Minibinder against a tyrosine-bearing strand of an Enhancer of rudimentary homolog

The most distinctive residue of this site is a tyrosine on a strand of the target, its ring open to contact from a partner. Around it lie a greasy strand surface, two positive side chains and a few acidic ones. The target is Enhancer of rudimentary homolog from Chloropicon, and the binder is a small helical protein of 93 residues. No one has measured binding here: the structures and the effects of every mutation are computed by a structure prediction model.

Target sequence: MERKHTIVLLQPASNKATRTYMDFETVSSAMDGICKMFEKKLKELNPTVSTLSYEIEDLNRYIDSLPQLVALVQGQNNAYTPQDKEWIKKRIYVHLRNQAS
Starting binder sequence: QSNLPPPDPNNPFDFRYNDEAWKIFKDMFADFSDELKIELLAKAAKRGDKQLVYWIAIGMSKEQLLKFIEKYGDDKDIDSFIIKEIKEIIKQQ

Modelled complex:
């Protein structure tokens, strides 16, 4: 388990006042946090469904629909590197693939 | 394969690899409320992440930093050296 403190900066709606952050001890937990945010949105839209099911493409569309999303990832020298939506989508794919063994 | 020089270690905004993401960070942080800025600075300070502390603090006003010091200046979970660094940033404003 690699400890890379990861800060997710997001604007979940068009109003800039919704801008906020989440932070996590690892990249994996940050990717999971983004997935959980999408899953919560999906549950709100489908309240009668007891088991959620979605394709990676649905999650990617959700990420692209966010007005802003960036991750600050702590490197080996404690410097933080910002990462964009394309990087995040790739890391989520790896995260989900590793869980679906 | 690349003929470009390596990223400048003294310029955290070297735009060759992360320009768009840094612009988004700066734009978003500027719109955070005082409380969100202060909370993020406290999280970085409690982690001992000196570089992140610096980047957050330089994006805050003197008034916001003074509020941070009022709330966290004596916090036992924050290294006193980090509090000193933030006070130095306040003085330079």
């Amino acid at each position: 388990m690699e400890r890379k403190h990861t800060i997710v900066l997001l604007q979940p709606a068009s109003n800039k006042a919704t801008r906020t952050y989440m932070d996590f001890e690892t990249v994996s937990s940050a990717m999971d946090g983004i997935c959980k945010m999408f899953e919560k949105k999906l549950k709100e839209l489908n309240p009668t469904v007891s088991t959620l099911s979605y394709e990676i493409e649905d999650l990617n569309r959700y990420i692209d629909s966010l007005p802003q999303l960036v991750a600050l990832v702590q490197g080996q020298n404690n410097a933080y590197t910002p990462q964009d939506k394309e990087w995040i989508k790739k890391r989520i794919y790896v995260h989900l693939r590793n869980q679906a063994s | 394969q690349s003929n470009l020089p390596p990223p400048d270690p003294n310029n955290p905004f070297d735009f060759r690899y992360n320009d768009e993401a840094w612009k988004i960070f700066k734009d978003m942080f500027a719109d955070f409320s005082d409380e969100l800025k202060i909370e993020l600075l406290a999280k970085a300070a409690k982690r001992g992440d000196k570089q992140l502390v610096y980047w957050i603090a330089i994006g805050m006003s003197k008034e916001q930093l003074l509020k941070f010091i009022e709330k966290y200046g004596d916090d036992k979970d924050i290294d006193s050296f980090i509090i000193k660094e933030i006070k130095e940033i306040i003085k330079q404003q």

The tyrosine is the target's Y21. In the starting model, binder residues F32, L36, L40 and K43 all lie against it. On helix 1 of the binder, F25 and M28 cover the target's L9, with L72 and L10 beside it, while D31 forms a salt bridge with the target's R19. On helix 2, K43 and R47 pair with the target's D23 and E25. At the far end, D49 and L52 meet the target's Y80. Each candidate below is built on the incumbent, the best design so far, and compared with it.

The first candidate carries E39Y, on helix 2, where the old glutamate only grazes the target's Y21. Predicted engagement of the target by the E39Y variant wanes, and the starting design remains the incumbent. The new tyrosine does lie against Y21, so the contacts do not explain the loss; the missing negative charge may matter.

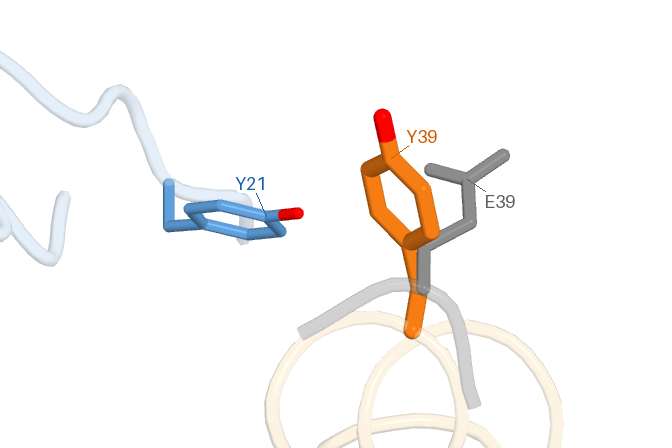
Close-up of E39Y, with the old side chain gray, the new one orange and the target's Y21 blue. The close-ups each come from a single predicted structure, whose polar contacts are dashed; only those that persist from model to model count as bonds in the text.

Next comes F25Y/L36V. F25, on helix 1, sits against the target's L9 and L72; L36, on helix 2, covers T20 and Y21. Logged F25Y/L36V. Predicted affinity for the target: worsened. The incumbent stays. Y25 keeps both leucine contacts, but V36 loses T20, and K43 loses its salt bridge with D23. The likely reason is a polar hydroxyl placed in a greasy spot, a shorter side chain at 36, or both.

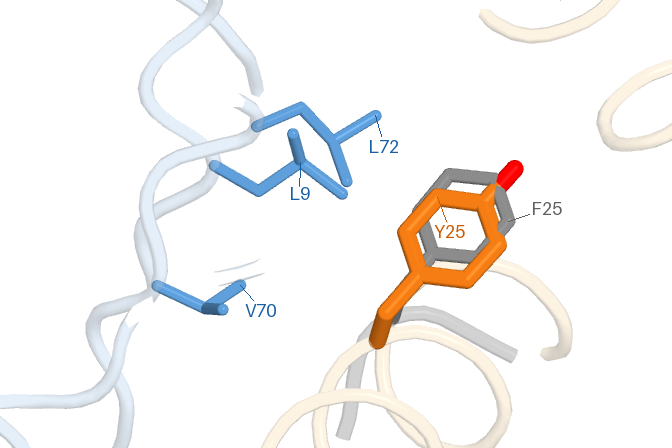
Close-up of F25Y, with the target's L9, V70 and L72.

F25L/Q51N returns to the same phenylalanine and adds a change on helix 3, where Q51 has slight contact with the target's N77 and N78. If F25L/Q51N is applied to the binder, predicted binding will stay about flat, so the incumbent is kept. L25 still covers L9 and L72 and adds V70, while N51 keeps only a light touch on N78. Leucine is as nonpolar as phenylalanine, which probably suits this patch, though D31 and K43 both lose contacts.

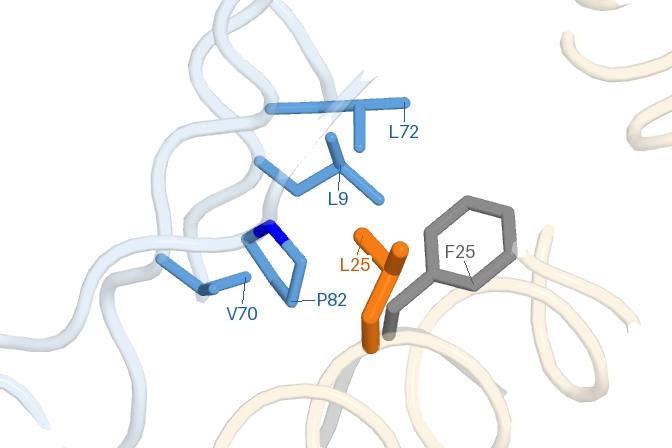
Close-up of F25L, with the target's L9, V70, L72 and P82.

The M28E/F32T candidate changes two central contacts. M28 spans the target's L9, L10, R19 and Q68; F32, in the loop after helix 1, covers R19, T20 and Y21. If I had to sum up M28E/F32T in a word, it'd be worse, and by a wide margin in the prediction. The incumbent stands. The model gives no reliable placement for this variant, so its new contacts cannot be read. A charge facing leucines and the loss of an aromatic ring are both plausible causes.

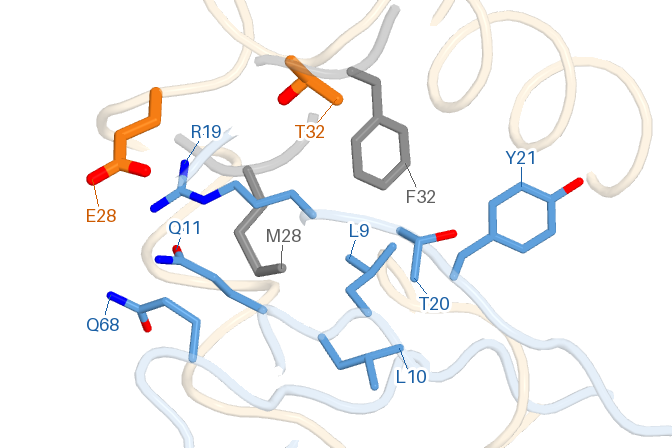
Close-up of M28E and F32T, the variant laid onto the earlier design's pose, with the target's L9, L10, Q11, R19, T20, Y21 and Q68.

D31R/L52F changes D31, the helix 1 partner of the target's R19, and L52, which on helix 3 touches the target's I7 and Y80. In this binder, D31R/L52F reduces predicted binding, and the incumbent is unchanged. F52 keeps both of its contacts. R31 lies against R19 and close to K16, both positive like itself, so repulsion is the likely problem.

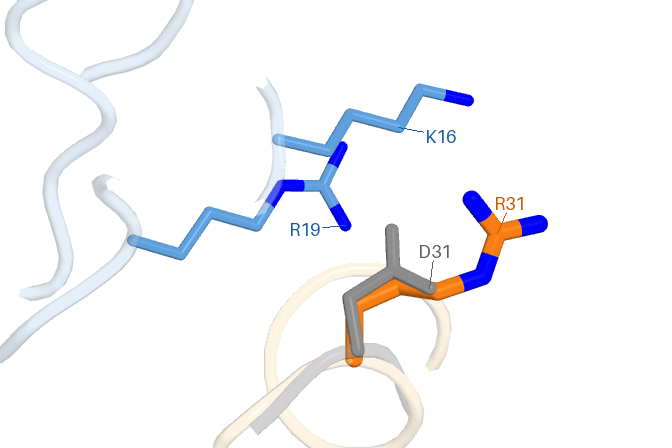
Close-up of D31R, with the target's K16 and R19.

F32Y/E39D follows, again at the loop aromatic over R19, T20 and Y21 and at the glutamate grazing Y21. Predicted engagement of the target by the F32Y/E39D variant wanes, and the incumbent holds. Yet Y32 adds L9 and a hydrogen bond to the backbone of T20, and D39 hydrogen-bonds to Y21. The contacts look richer, and they do not explain the result.

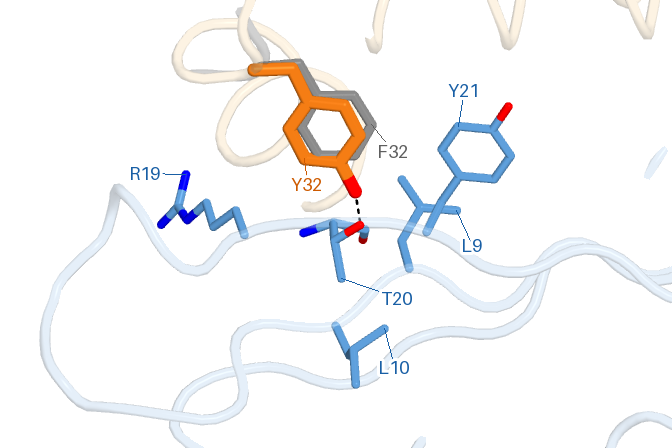
Close-up of F32Y, with the target's L9, L10, R19, T20 and Y21.

M28L/K43R swaps like for like: one nonpolar side chain for another over L9, L10, R19 and Q68, and one positive side chain for another beside Y21 and D23. Logged M28L/K43R. Predicted affinity for the target: improved. This candidate becomes the incumbent. L28 keeps the old contacts and adds Q11, and its backbone hydrogen-bonds to R19. R43 hydrogen-bonds to Y21 and lies against it and D23. D31 now also pairs with K16, and E39 settles against Y21. Both swaps keep the chemistry each spot had, which probably helps, but the pair does not show which one matters more.

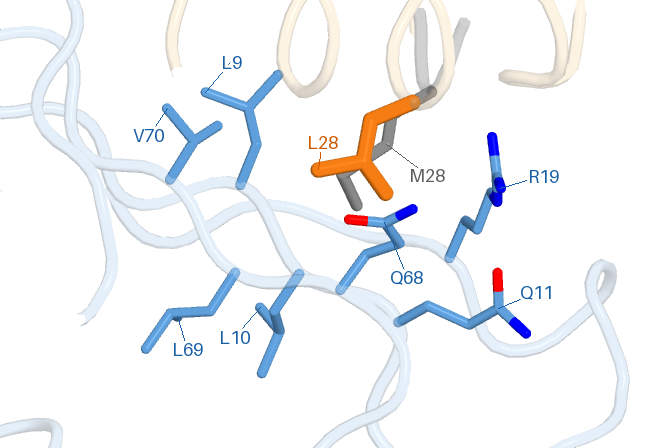
Close-up of M28L, with the target's L9, L10, Q11, R19, Q68, L69 and V70.

F32L/L52F tests a nonaromatic residue at 32, where the phenylalanine now touches the target's L9, R19, T20 and Y21, and an aromatic at 52, where the leucine meets Y80. If F32L/L52F is applied to the binder, predicted binding will go down sharply. The incumbent carries on. L32 keeps only R19 and T20, while F52 holds Y80 and adds L72. The smaller, nonaromatic side chain at 32 is the likelier weak point, though the two are not separated.

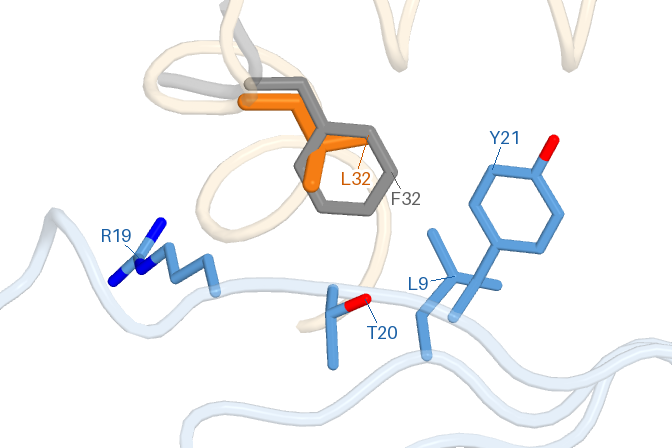
Close-up of F32L, with the target's L9, R19, T20 and Y21.

E39L stands alone. In the incumbent, E39 hydrogen-bonds to the target's Y21 and rests against it. If I had to sum up E39L in a word, it'd be worse, as predicted, and E39 is retained. L39 scarcely meets Y21, and neighboring R43 loses its hold on that tyrosine too. Leucine cannot make the side-chain hydrogen bond that glutamate made.

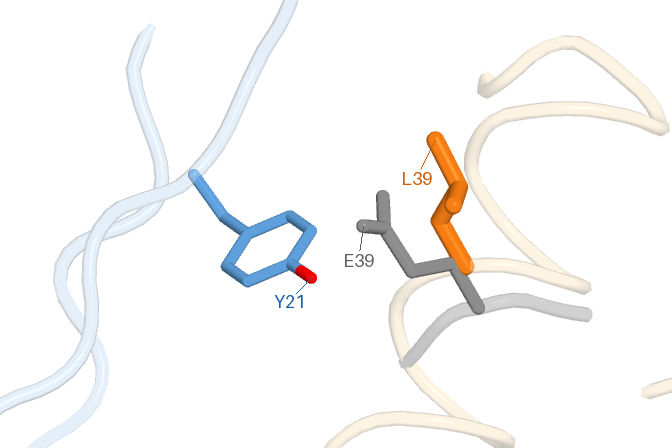
Close-up of E39L, with the target's Y21.

A21D is also a single mutation, near the start of helix 1, where A21 sits against the target's P82 and Q83. In this binder, A21D boosts predicted binding, and it joins the incumbent. D21 still touches P82 but no longer Q83. Nothing in these contacts accounts for the gain.

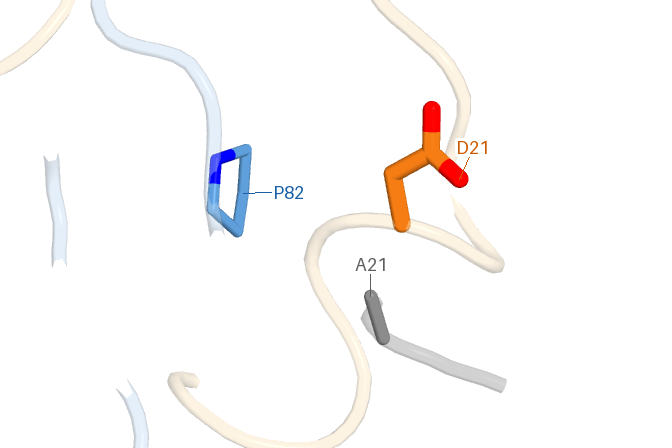
Close-up of A21D, the old binder laid onto the new pose, with the target's P82.

Y17F/R43A pairs a loop tyrosine that has no stable contact in the incumbent with the arginine that hydrogen-bonds to the target's Y21 and forms a salt bridge with D23. Predicted engagement of the target by the Y17F/R43A variant wanes severely, so the incumbent stays. F17 still finds no lasting partner. A43 has little contact with Y21 or D23, and E39 loses Y21 as well. Alanine has neither the charge nor the reach of arginine, the probable main cause, though Y17F is not ruled out.

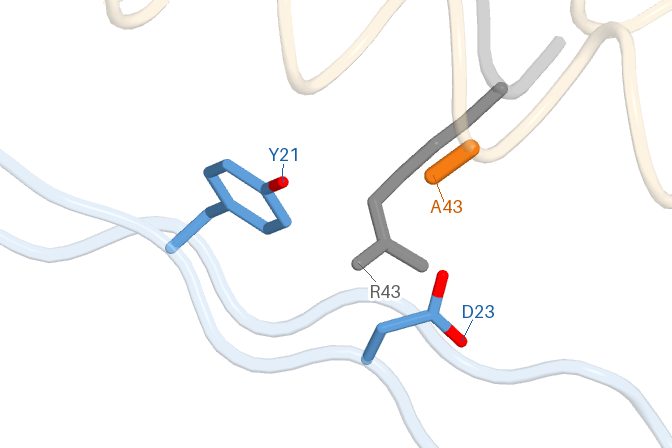
Close-up of R43A, with the target's Y21 and D23.

L28Q/Q51W puts an amide where L28 covers L9, L10, R19 and Q68, and a large aromatic where the side chain of Q51 hydrogen-bonds to the backbone of the target's Y80. Logged L28Q/Q51W. Predicted affinity for the target: worsened. The incumbent is kept. Q28 holds L9 and R19 and hydrogen-bonds to Q68, but loses L10; W51 is left with a faint touch on N78. The whole pose shifts, which blurs the cause, but a polar side chain among leucines and a lost hydrogen bond at 51 both fit.

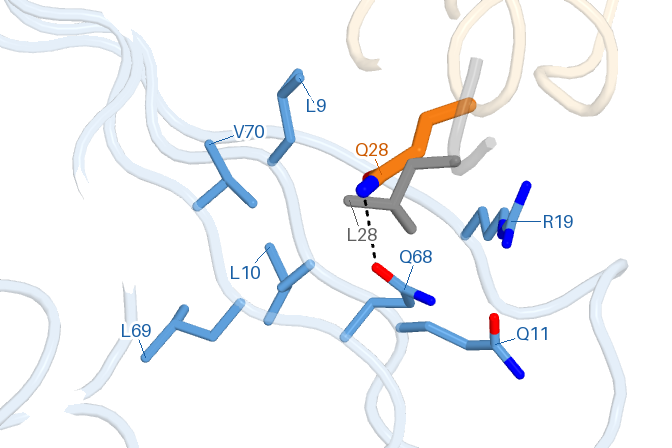
Close-up of L28Q, with the target's L9, L10, Q11, R19, Q68, L69 and V70.

D27G/F29M alters two helix 1 residues near the target's R19: the backbone of D27 hydrogen-bonds to it, and F29 merely brushes it. If D27G/F29M is applied to the binder, predicted binding will go down, and far down. The incumbent remains. The variant has no trustworthy pose, so no new contacts can be given. Glycine tends to loosen helices, which may be part of the reason.

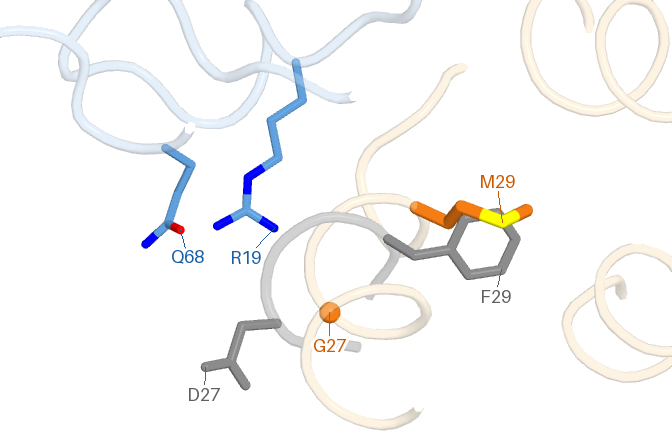
Close-up of D27G and F29M, with the target's R19 and Q68.

F29Y/Q51E revisits F29 and its light touch on R19, together with Q51 and its hydrogen bond to the backbone of Y80. If I had to sum up F29Y/Q51E in a word, it'd be worse, with a large predicted drop. The incumbent stands. Y29 has no lasting contact, and E51 only skims N77, N78 and A79. Hydrogen bonds from E39 and R43 to Y21 vanish too. Replacing a neutral amide with a charge at 51 may be to blame, but the pair leaves this open.

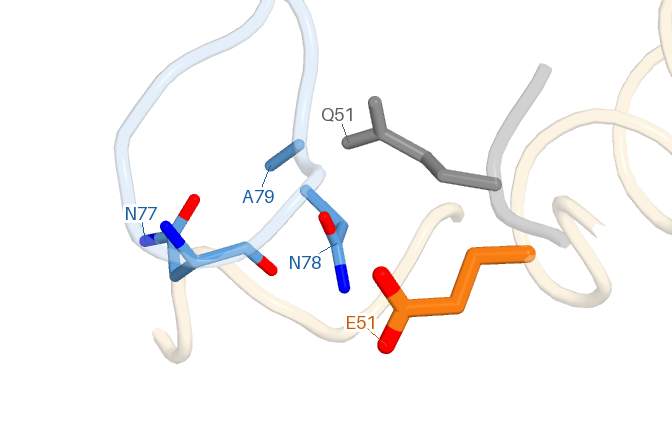
Close-up of Q51E, the old binder laid onto the new pose, with the target's N77, N78 and A79.

L40V/D49S trims helix 2, where L40 touches the target's I7 and Y21, and changes the following loop, where D49 hydrogen-bonds to Y80 and lies against it. In this binder, L40V/D49S boosts predicted binding by a large margin, and it becomes the incumbent. V40 keeps Y21 but gives up I7. The side chain of S49 hydrogen-bonds to the backbone of N78 while still touching Y80, and the backbone of R47 also bonds to N78. R43 loses Y21. A small, neutral serine probably fits close to the target's backbone here, but the share owed to each mutation is unknown.

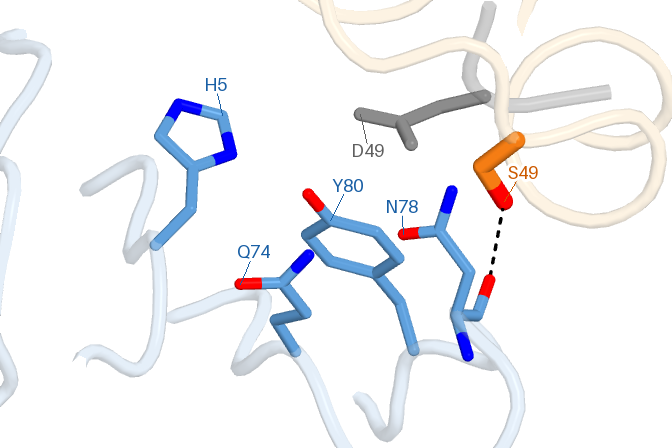
Close-up of D49S, with the target's H5, Q74, N78 and Y80.

W22Y/L52I changes W22, a helix 1 residue lying against the target's L72, Y80 and P82, and L52, which rests on Y80. Predicted engagement of the target by the W22Y/L52I variant wanes heavily, and the incumbent is unchanged. I52 keeps Y80, but Y22 has no stable contact, and D31 loses its salt bridge with K16. The smaller aromatic at 22 seems the likelier cause, though L52I may contribute.

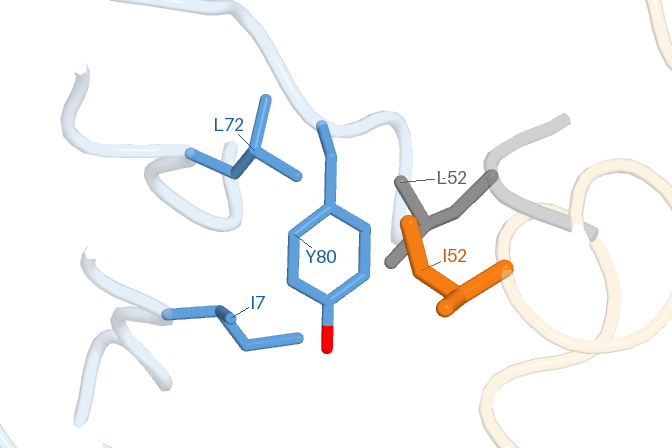
Close-up of L52I, with the target's I7, L72 and Y80.

The best design overall is therefore the L40V/D49S candidate, which also carries M28L, K43R and A21D. It is predicted to bind far better than the starting design, with a confidently modelled interface.

Final binder sequence: QSNLPPPDPNNPFDFRYNDEDWKIFKDLFADFSDELKIEVLARAAKRGSKQLVYWIAIGMSKEQLLKFIEKYGDDKDIDSFIIKEIKEIIKQQ

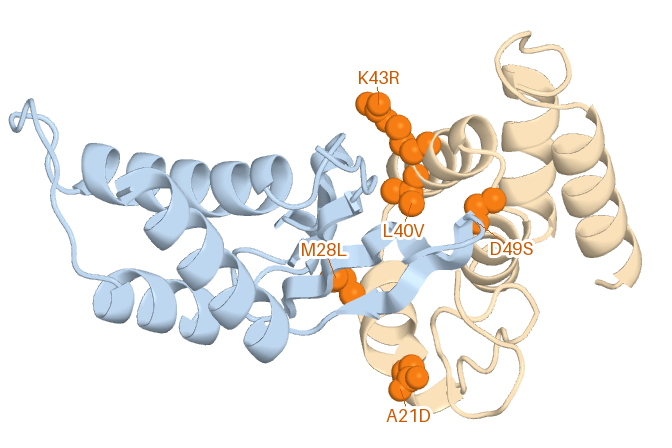
The whole final complex, target pale blue and binder pale orange, with the side chains that differ from the start as orange spheres.

For this target, the predictions favor a nonpolar core on helix 1. Position 28 wants leucine over the target's L9 and L10; the pairs carrying glutamate or glutamine there fare worse. Position 25 seems to accept phenylalanine or leucine, with tyrosine doubtful. Tryptophan at 22 appears valuable against L72, Y80 and P82. Phenylalanine at 32 outlasts threonine, tyrosine and leucine, though always in paired tests.

Around that core, charge should be matched. Position 31 favors aspartate facing K16 and R19, and arginine there is best avoided. Position 43 wants a long positive side chain near D23 and Y21, not alanine. Glutamate at 39 is the best supported, since tyrosine and leucine each lower predicted binding on their own. Aspartate at 21 helps on its own, for reasons the contacts do not show.

Near the target's N78 and Y80, the predictions favor serine at 49 alongside valine at 40, a pair never split. Glutamine at 51 looks better than tryptophan or glutamate, with asparagine perhaps tolerated, and leucine at 52 has not been bettered. Above all, avoid placing charge against the leucines or a positive side chain against K16 and R19, and do not count on an added contact alone to improve binding.